The starting design is an 87-residue minibinder that lays its β-strands against those of the iron-sulfur cluster assembly enzyme ISCU.

Target: MMAAPGAGRLRRAASALLLQSPRLPARELSAPARLYHKKVVDHYENPRNVGSLDKTSKNVGTGLVGAPACGDVMKLQIQVDEKGKIVDARFKTFGCGSAIASSSLATEWVKGKTVEEALTIKNTDIAKELCLPPVKLHCSMLAEDAIKAALADYKLKQEPKKGEAEKK

Starting design: GPSSEAEDEAIARRIAPSIARFVERKLGRGVEGLTIELEIEGDFVDIDVWENGVLLLANILRIKPNDEVEPSPYDGDPPFFFLNINQ

A model of the two together, with the target as the first chain:
Amino acid sequence: MMAAPGAGRLRRAASALLLQSPRLPARELSAPARLYHKKVVDHYENPRNVGSLDKTSKNVGTGLVGAPACGDVMKLQIQVDEKGKIVDARFKTFGCGSAIASSSLATEWVKGKTVEEALTIKNTDIAKELCLPPVKLHCSMLAEDAIKAALADYKLKQEPKKGEAEKK
Amino acid sequence: GPSSEAEDEAIARRIAPSIARFVERKLGRGVEGLTIELEIEGDFVDIDVWENGVLLLANILRIKPNDEVEPSPYDGDPPFFFLNINQ
């Protein structure tokens, strides 16, 4: 049984346990003040846009950022329509809860924006929204870098070829 | 180039058993009938798990020196995995 919201059988079992245990007072369900702000927990428990897009598509930009030494890796992909609007965004992240939440929020924020609008998203905006402590600010920086990398990859794919121009 | 693809295929073959065990743990079922797409990214592997055109699981796993794969570490408790299971 998963602790998550539960598919078919798991969903019903989790609901039944909650109903059989009305002793879940608000204080025991409080935000995880020891580790993460409740917004981080929300994005962590209910991540937006986990998945993949076809990276070979001309309309998909892919950003892969991070380094083995820092222990975090973010992959963020955007799909852009013919009007320059981001109509889909997906992510996968190897990292802490703050890294996962930052990439989740980033995908949510870029959807519906133009490429130019998405470039204005700053790590400081992400960090403020998620109330990241100073020790976790690098997670928001990585998310901004992932957005920029995905947009740069997309823009490179849009450039007209001159012979064997590099569109990577 | 071709040598990079050959190296990635060799790595993929070495870690495939560990990927299968991870997928079985996350989905609560055997991997029979699943298509597991993977891409090697340095010390990481990017996976997508499909069944009949439906994405069941998407993850990035760390490849350890012993050819085991591991999911994201947690900042302590609780586990912070968010997967597309049950969608």
């Amino acid at each position: 049984m998963m602790a998550a919201p539960g598919a078919g059988r798991l969903r019903r079992a989790a609901s039944a346990l909650l109903l059989q245990s009305p002793r879940l007072p608000a204080r025991e369900l409080s935000a995880p003040a020891r580790l993460y702000h409740k917004k981080v927990v929300d994005h962590y428990e209910n991540p937006r846009n986990v998945g993949s897009l076809d990276k070979t598509s001309k309309n998909v930009g892919t950003g892969l950022v991070g380094a083995p030494a820092c222990g975090d890796v973010m992959k963020l992909q955007i799909q852009v329509d013919e009007k320059g609007k981001i109509v889909d965004a997906r992510f996968k992240t190897f990292g802490c809860g703050s890294a996962i939440a930052s990439s989740s929020l980033a995908t949510e924020w870029v959807k519906g924006k133009t490429v130019e609008e998405a470039l204005t998203i700053k790590n400081t905006d992400i960090a403020k929204e998620l109330c990241l402590p100073p020790v976790k600010l690098h997670c928001s920086m990585l998310a901004e870098d992932a957005i920029k990398a995905a947009l740069a990859d997309y823009k490179l794919k849009q450039e007209p070829k001159k012979g064997e121009a590099e569109k990577k | 180039g071709p040598s990079s693809e050959a190296e990635d295929e060799a790595i993929a073959r070495r870690i495939a058993p560990s990927i299968a065990r991870f997928v079985e743990r996350k989905l609560g079922r055997g991997v029979e009938g699943l298509t597991i797409e993977l891409e090697i990214e340095g010390d990481f592997v990017d996976i997508d798990v499909w069944e009949n055109g439906v994405l069941l699981l998407a993850n990035i796993l760390r490849i350890k020196p012993n050819d085991e794969v591991e999911p994201s570490p947690y900042d302590g408790d609780p586990p912070f995995f968010f997967l597309n299971i049950n969608q």

On the binder's second strand, I47 makes a backbone hydrogen bond to the target's K92, while D46 and D48 form salt bridges with that lysine. The binder's F44, I60, R62, S72 and P73 gather around target F94, and its first strand reaches target K55 and L64.

All structures and effects described here are model predictions, and none has been checked by experiment. Each candidate makes its swaps in the baseline, the best design so far, and is compared with it.

## Candidate 1: E39->I and N59->Q

The binder's E39 forms a salt bridge with target K55, and its N59 grazes target K92. The predicted effect of the swaps is strongly negative, with no reliable placement of the binder. Isoleucine cannot pair with lysine's charge, a plausible cause, though Q59 may also contribute.

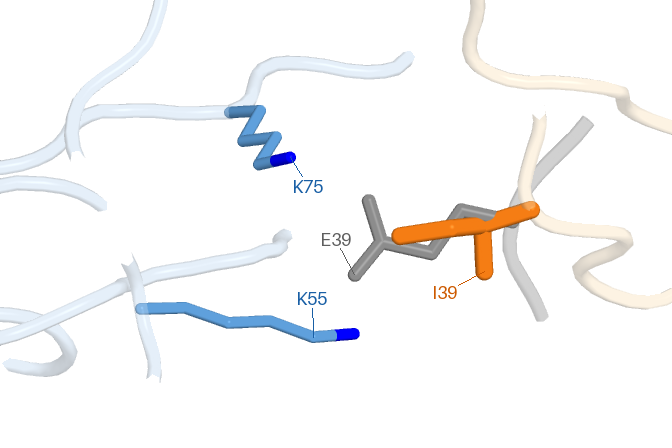
E39->I near target K55 and K75, with the old side chain gray, the new one orange and target residues blue. In every panel, a dashed line is a polar contact in that particular model; the text counts only contacts that most of the models share.

## Candidate 2: E39->D and A58->M

Here the acid facing target K55 is shortened, and A58, which lightly touches target V50, G51 and K92, is enlarged. The modelled interaction gets much weaker, and the binding position becomes uncertain. Aspartate may fall short of the lysine, or methionine may crowd its neighbors.

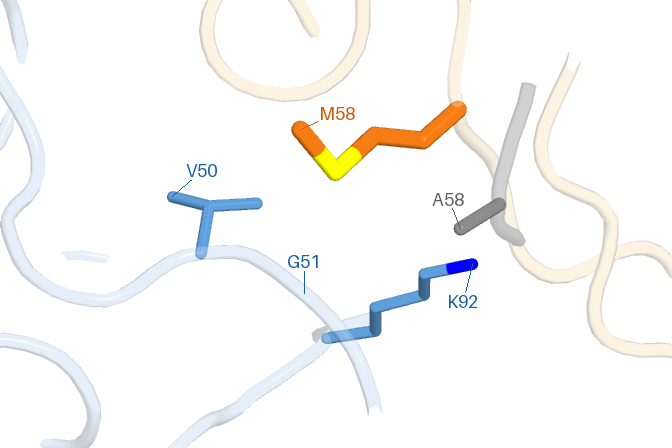
A58->M beside target V50, G51 and K92.

## Candidate 3: I47->D and P71->I

I47 bonds to target K92 through its backbone, while the loop residue P71 brushes target F94. This pair is predicted to be very harmful, and no convincing complex forms. Aspartate favors strands much less than isoleucine does and could disturb the pairing, but losing proline could also loosen the loop.

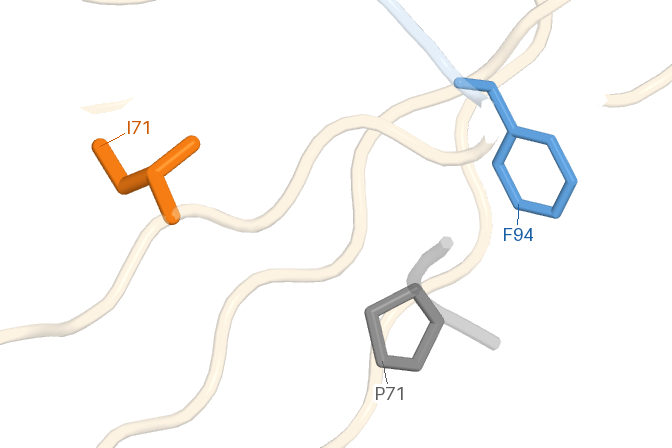
P71->I near target F94, with the variant laid onto the earlier pose.

## Candidate 4: F44->M and F80->V

The binder's F44 rests against target P68, V73 and F94, and its helical F80 against target Y36. Replacing both is predicted to impair binding and leaves the pose unresolved. Either ring may supply a flat, nonpolar surface that its replacement lacks.

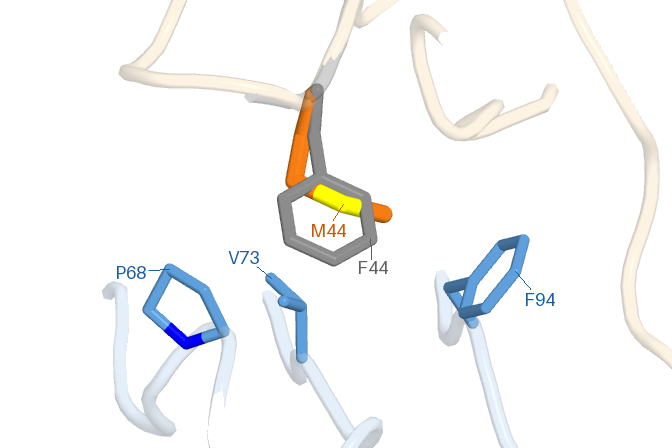
F44->M near target P68, V73 and F94, with the variant laid onto the earlier pose.

## Candidate 5: S72->Q

S72, in a binder loop, hydrogen-bonds to the backbone of target T93 and G95 and lies against F94 and G95. The swap has a negative predicted effect, with no dependable pose. Glutamine can also form hydrogen bonds, but is probably too long for such a close approach.

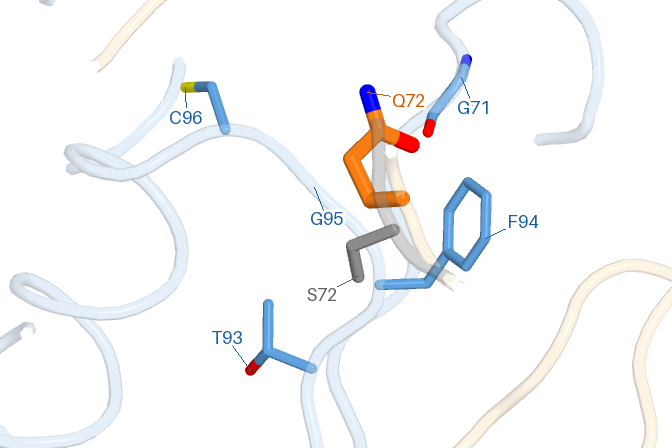
S72->Q near target G71, T93, F94, G95 and C96, with the variant laid onto the earlier pose.

## Candidate 6: A58->S and E70->L

A58 sits lightly against target V50, G51 and K92, and E70, on the fourth strand, just reaches target F94. The modelled interaction gets weaker, so the starting design remains the baseline.

The pose shifts, with S58 meeting target G51 and hydrogen-bonding to K92, while L70 still only skims F94. These contacts do not explain the loss, and they show that an added hydrogen bond is no guarantee of improvement.

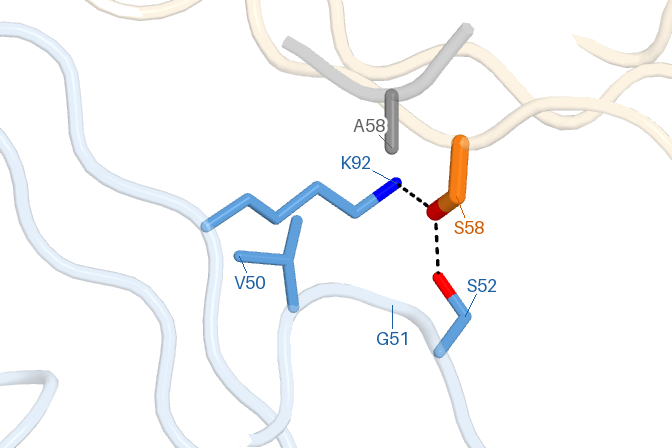
A58->S beside target V50, G51, S52 and K92.

## Candidate 7: Y74->I and G76->I

Both positions lie in a binder loop, where Y74 grazes target Y44 and G76 has no lasting target contact. The swaps are predicted to improve binding greatly, and this candidate becomes the baseline.

The binder adopts a different pose. I74 presses against target Y44 and I100, and I76 nestles among target P47, V50, F91 and I100. The branched side chains probably help by covering a hydrophobic patch that the loop had hardly used, though their separate contributions are unknown.

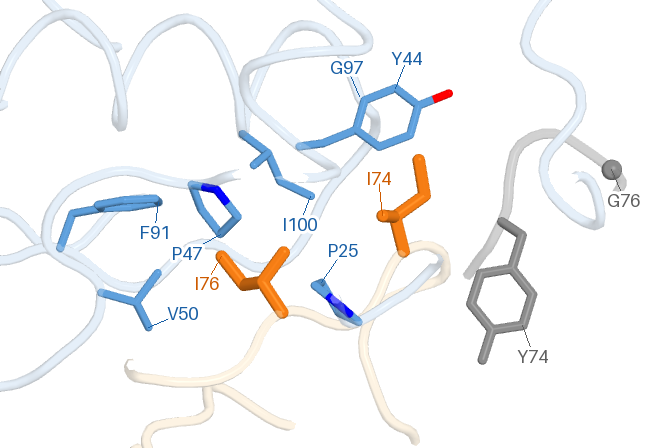
Y74->I and G76->I near target P25, Y44, P47, V50, F91, G97 and I100, with the old binder laid onto the new pose.

## Candidate 8: E41->F and D77->Y

E41, on the first strand, lies against target L64, while the loop residue D77 brushes target V50. The predicted effect is positive, and both swaps join the baseline.

In a shifted pose, F41 contacts target V73 as well as L64, whereas Y77 still only brushes V50. A ring should suit leucine and valine better than an acid does, making F41 the likelier contributor, although neither swap is tried alone.

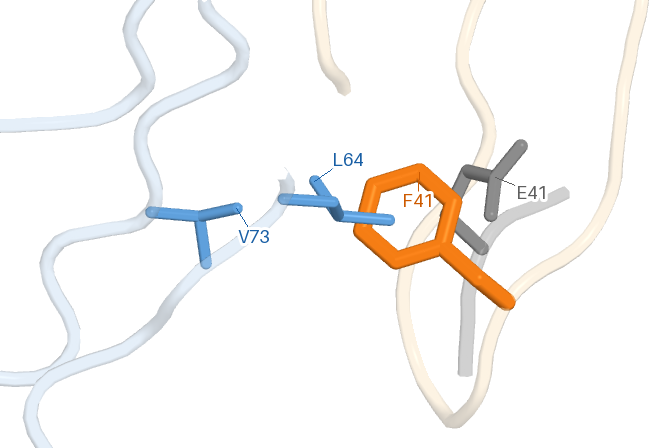
E41->F beside target L64 and V73.

## Candidate 9: I60->L and F82->M

I60, on the third strand, now touches target V73, K92, T93 and F94, while helical F82 has no persistent target contact. This pair is predicted to be harmless but offers no clear gain, so it is not kept.

L60 retains its neighbors except F94, and M82 grazes target E45. Leucine's similar size and nonpolar character may be enough at this position.

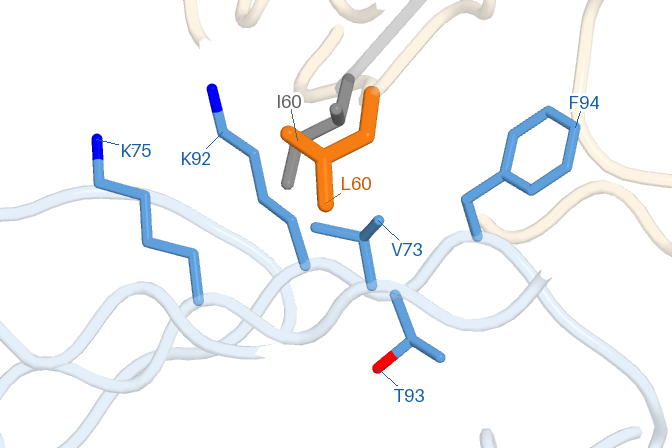
I60->L beside target V73, K75, K92, T93 and F94.

## Candidate 10: D48->Y and S72->F

D48 hydrogen-bonds to target S52 and pairs with K92. S72 touches target F94 and bonds to the G95 backbone. Introducing both rings is predicted to impair binding severely, and the binder finds no trustworthy position. Losing the salt bridge, losing the serine hydroxyl or crowding either site could be responsible.

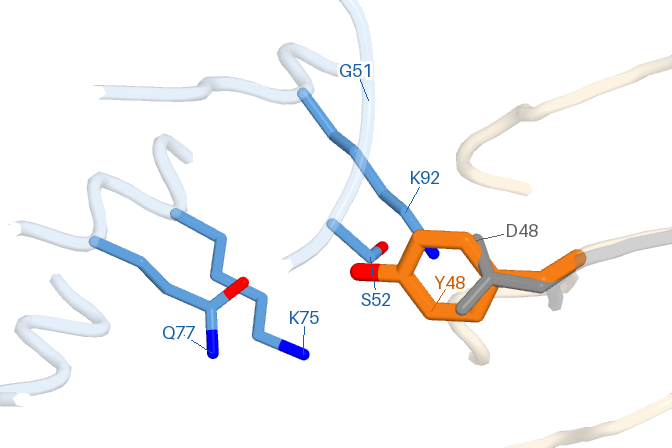
D48->Y near target G51, S52, K75, Q77 and K92, with the variant laid onto the earlier pose.

## Candidate 11: G28->K

G28 lies in a binder loop with no sustained target contact. The modelled interaction is essentially unchanged, and the baseline stands.

K28 also stays clear of the target, but the pose shifts. The binder's Y77 settles against target V50 and K92 and bonds to the T93 backbone, while its I76 leaves V50. These changes may offset each other.

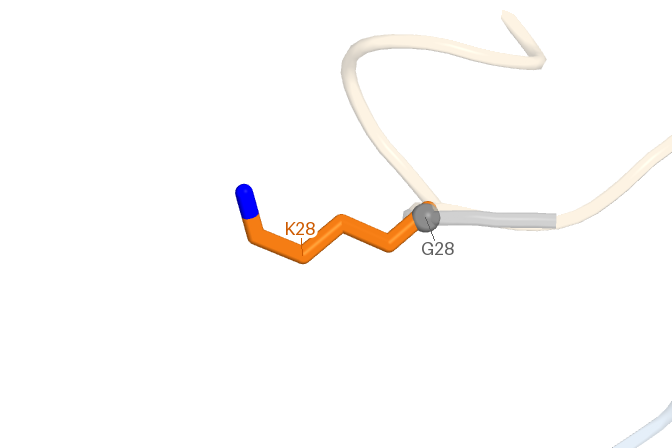
G28->K, with the old binder laid onto the new pose and no target residue close enough to draw.

## Candidate 12: L55->Q

L55, on the third strand, rests on target G51. This swap is predicted to be helpful and is carried forward.

Q55 keeps that contact and adds hydrogen bonds to target S52, including its backbone. An amide likely suits this polar loop because it can engage groups that leucine can only cover.

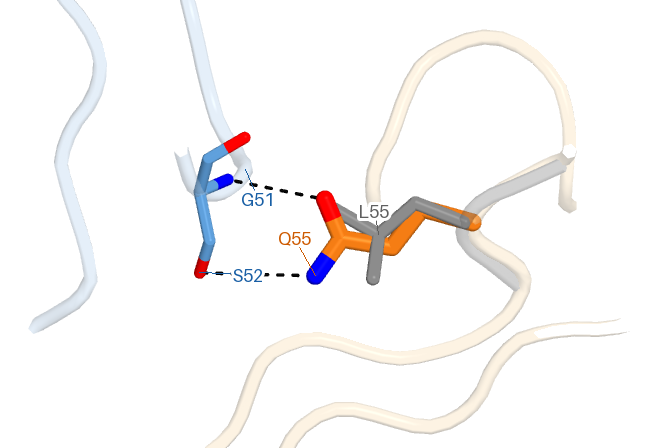
L55->Q beside target G51 and S52, with the old binder laid onto the new pose.

## Candidate 13: P79->Q

P79, in the binder's second helix, lightly touches target V50 and R90. The predicted effect is negative, and proline stays.

The pose shifts, and Q79 makes no lasting target contact. Such faint lost contacts explain little, but proline's rigidity may help position the preceding loop, which carries I74 and I76.

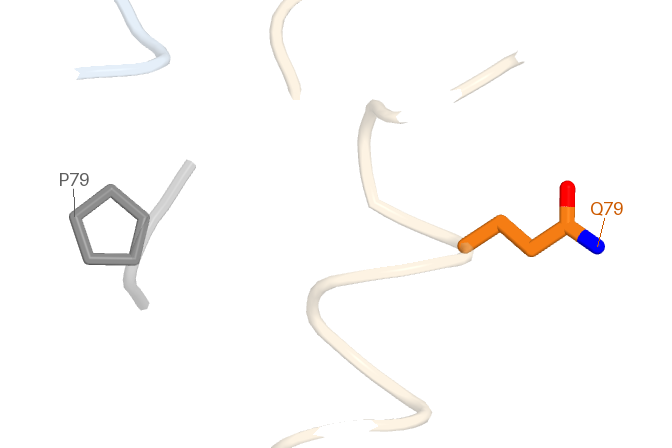
P79->Q, with the old binder laid onto the new pose and no target residue close enough to draw.

## Candidate 14: S72->V

S72 still sits against target F94 and bonds to the G95 backbone. With valine, the modelled interaction gets far weaker.

V72 keeps the F94 contact but has no hydroxyl for the hydrogen bond. As the pose shifts, the binder's Q55 and A58 leave target G51, and Q55 loses a bond to S52. Together with the glutamine and phenylalanine candidates, this suggests that position 72 needs to be both small and polar.

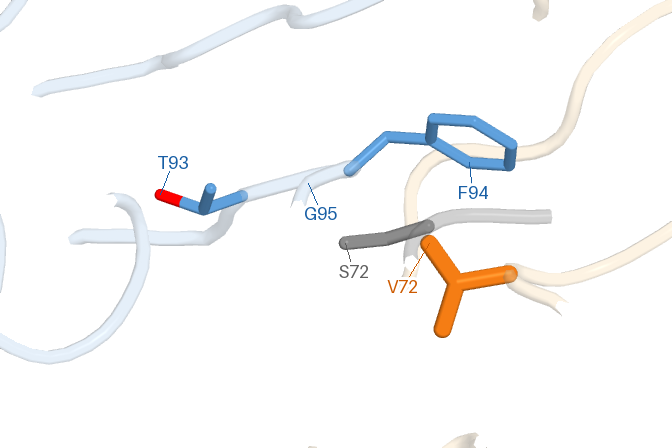
S72->V beside target T93, F94 and G95.

## Candidate 15: F44->Y and I74->L

The binder's F44 contacts target V73 and F94, and its I74 contacts target Y44 and I100. These swaps are predicted to be very harmful.

The new tyrosine keeps the ring's contacts and bonds to the target's G71 backbone, but L74 loses I100. The pose shifts, bringing binder F80 onto target V50, while binder P73 leaves target G95, I76 leaves V50, and Q55 loses a bond to S52. Even similar side chains can apparently upset the fit, though either swap could be the cause.

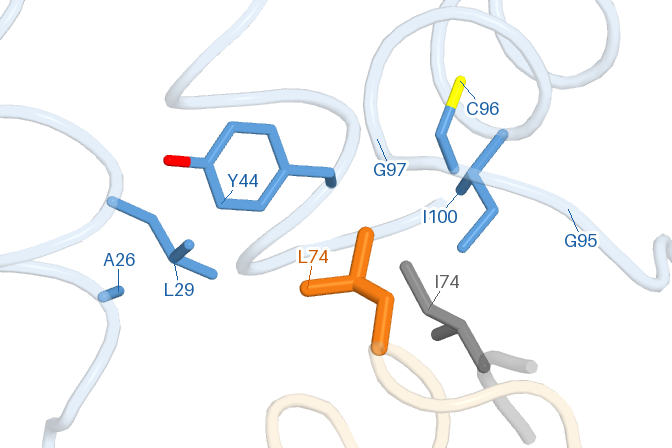
I74->L near target A26, L29, Y44, G95, C96, G97 and I100.

## Candidate 16: F44->L

This time the binder's F44, against target V73 and F94, changes alone. Leucine is predicted to impair binding and is not adopted.

L44 reaches V73 but not F94. In the shifted pose, binder R62 gains a bond to the target's G71 backbone, but F41 loses target V65 and V73, and Q55 loses a bond to S52. Phenylalanine's reach and shape seem to matter beyond simple hydrophobicity.

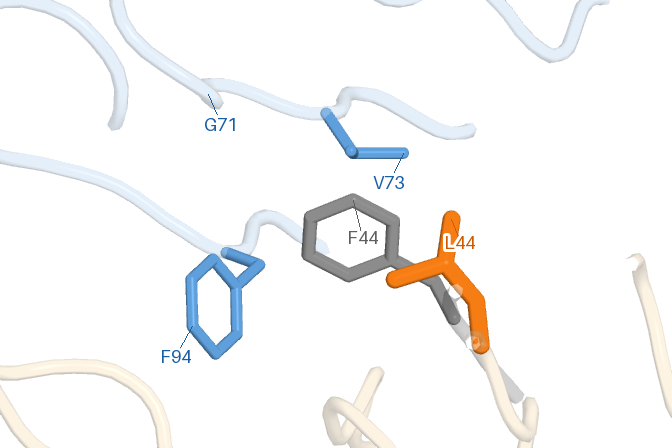
F44->L beside target G71, V73 and F94.

## Candidate 17: I47->Q

I47 still makes its backbone hydrogen bond to target K92. The swap's predicted effect is strongly negative, and no credible pose emerges.

Glutamine has the same backbone groups, so that contact alone cannot explain the result. Since the aspartate candidate also fares badly, a branched, nonpolar side chain may be needed to hold the binder's strand in shape.

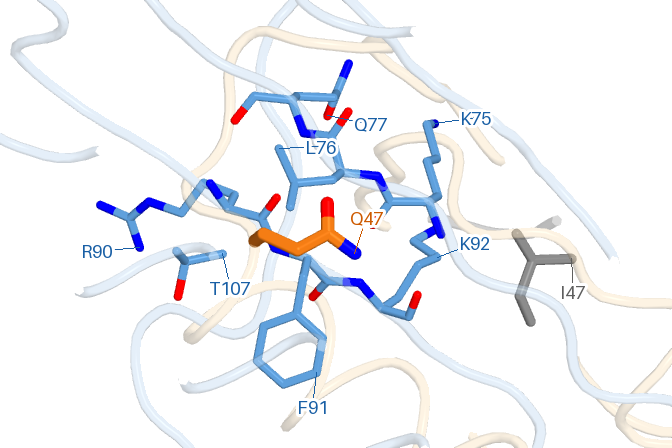
I47->Q near target K75, L76, Q77, R90, F91, K92 and T107, with the variant laid onto the earlier pose.

## What the target wants from a binder

The best design is candidate 12, which carries E41->F, L55->Q, Y74->I, G76->I and D77->Y. Its interface is modelled with confidence, and it is predicted to bind far better than the starting design.

Final design: GPSSEAEDEAIARRIAPSIARFVERKLGRGVEGLTIELEIFGDFVDIDVWENGVQLLANILRIKPNDEVEPSPIDIYPPFFFLNINQ

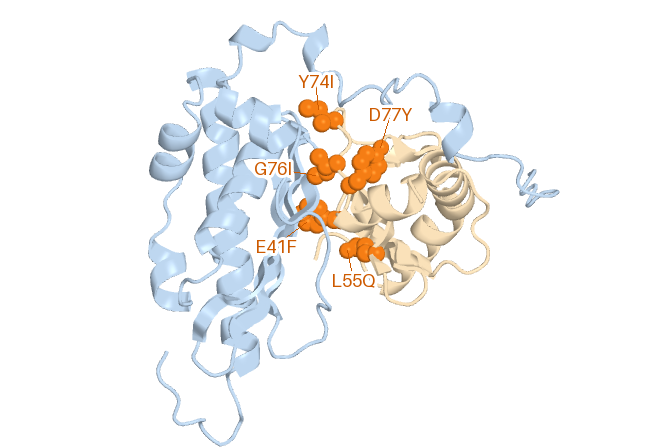
The final complex, with the target pale blue, the binder pale orange and side chains that differ from the start as orange spheres.

The predictions favor nonpolar coverage of two target surfaces. Binder I74 and I76 cover the patch formed by target Y44, P47, V50, F91 and I100. Binder F41, F44 and I60 span target L64, V65, V73 and F94, with phenylalanine preferred at 44 and leucine apparently tolerated at 60.

Around these surfaces, the predictions favor closely matched polar groups. The binder's acids E39, D46 and D48 meet the target's K55, K75 and K92, although no swap isolates their value. Binder Q55 offers an amide to target S52, and the small S72 bonds to the G95 backbone.

They disfavor a larger or nonpolar residue at binder position 72, a polar one at 47, and trading the proline at 79 for glutamine. They also argue against pursuing a new hydrogen bond at the expense of existing packing.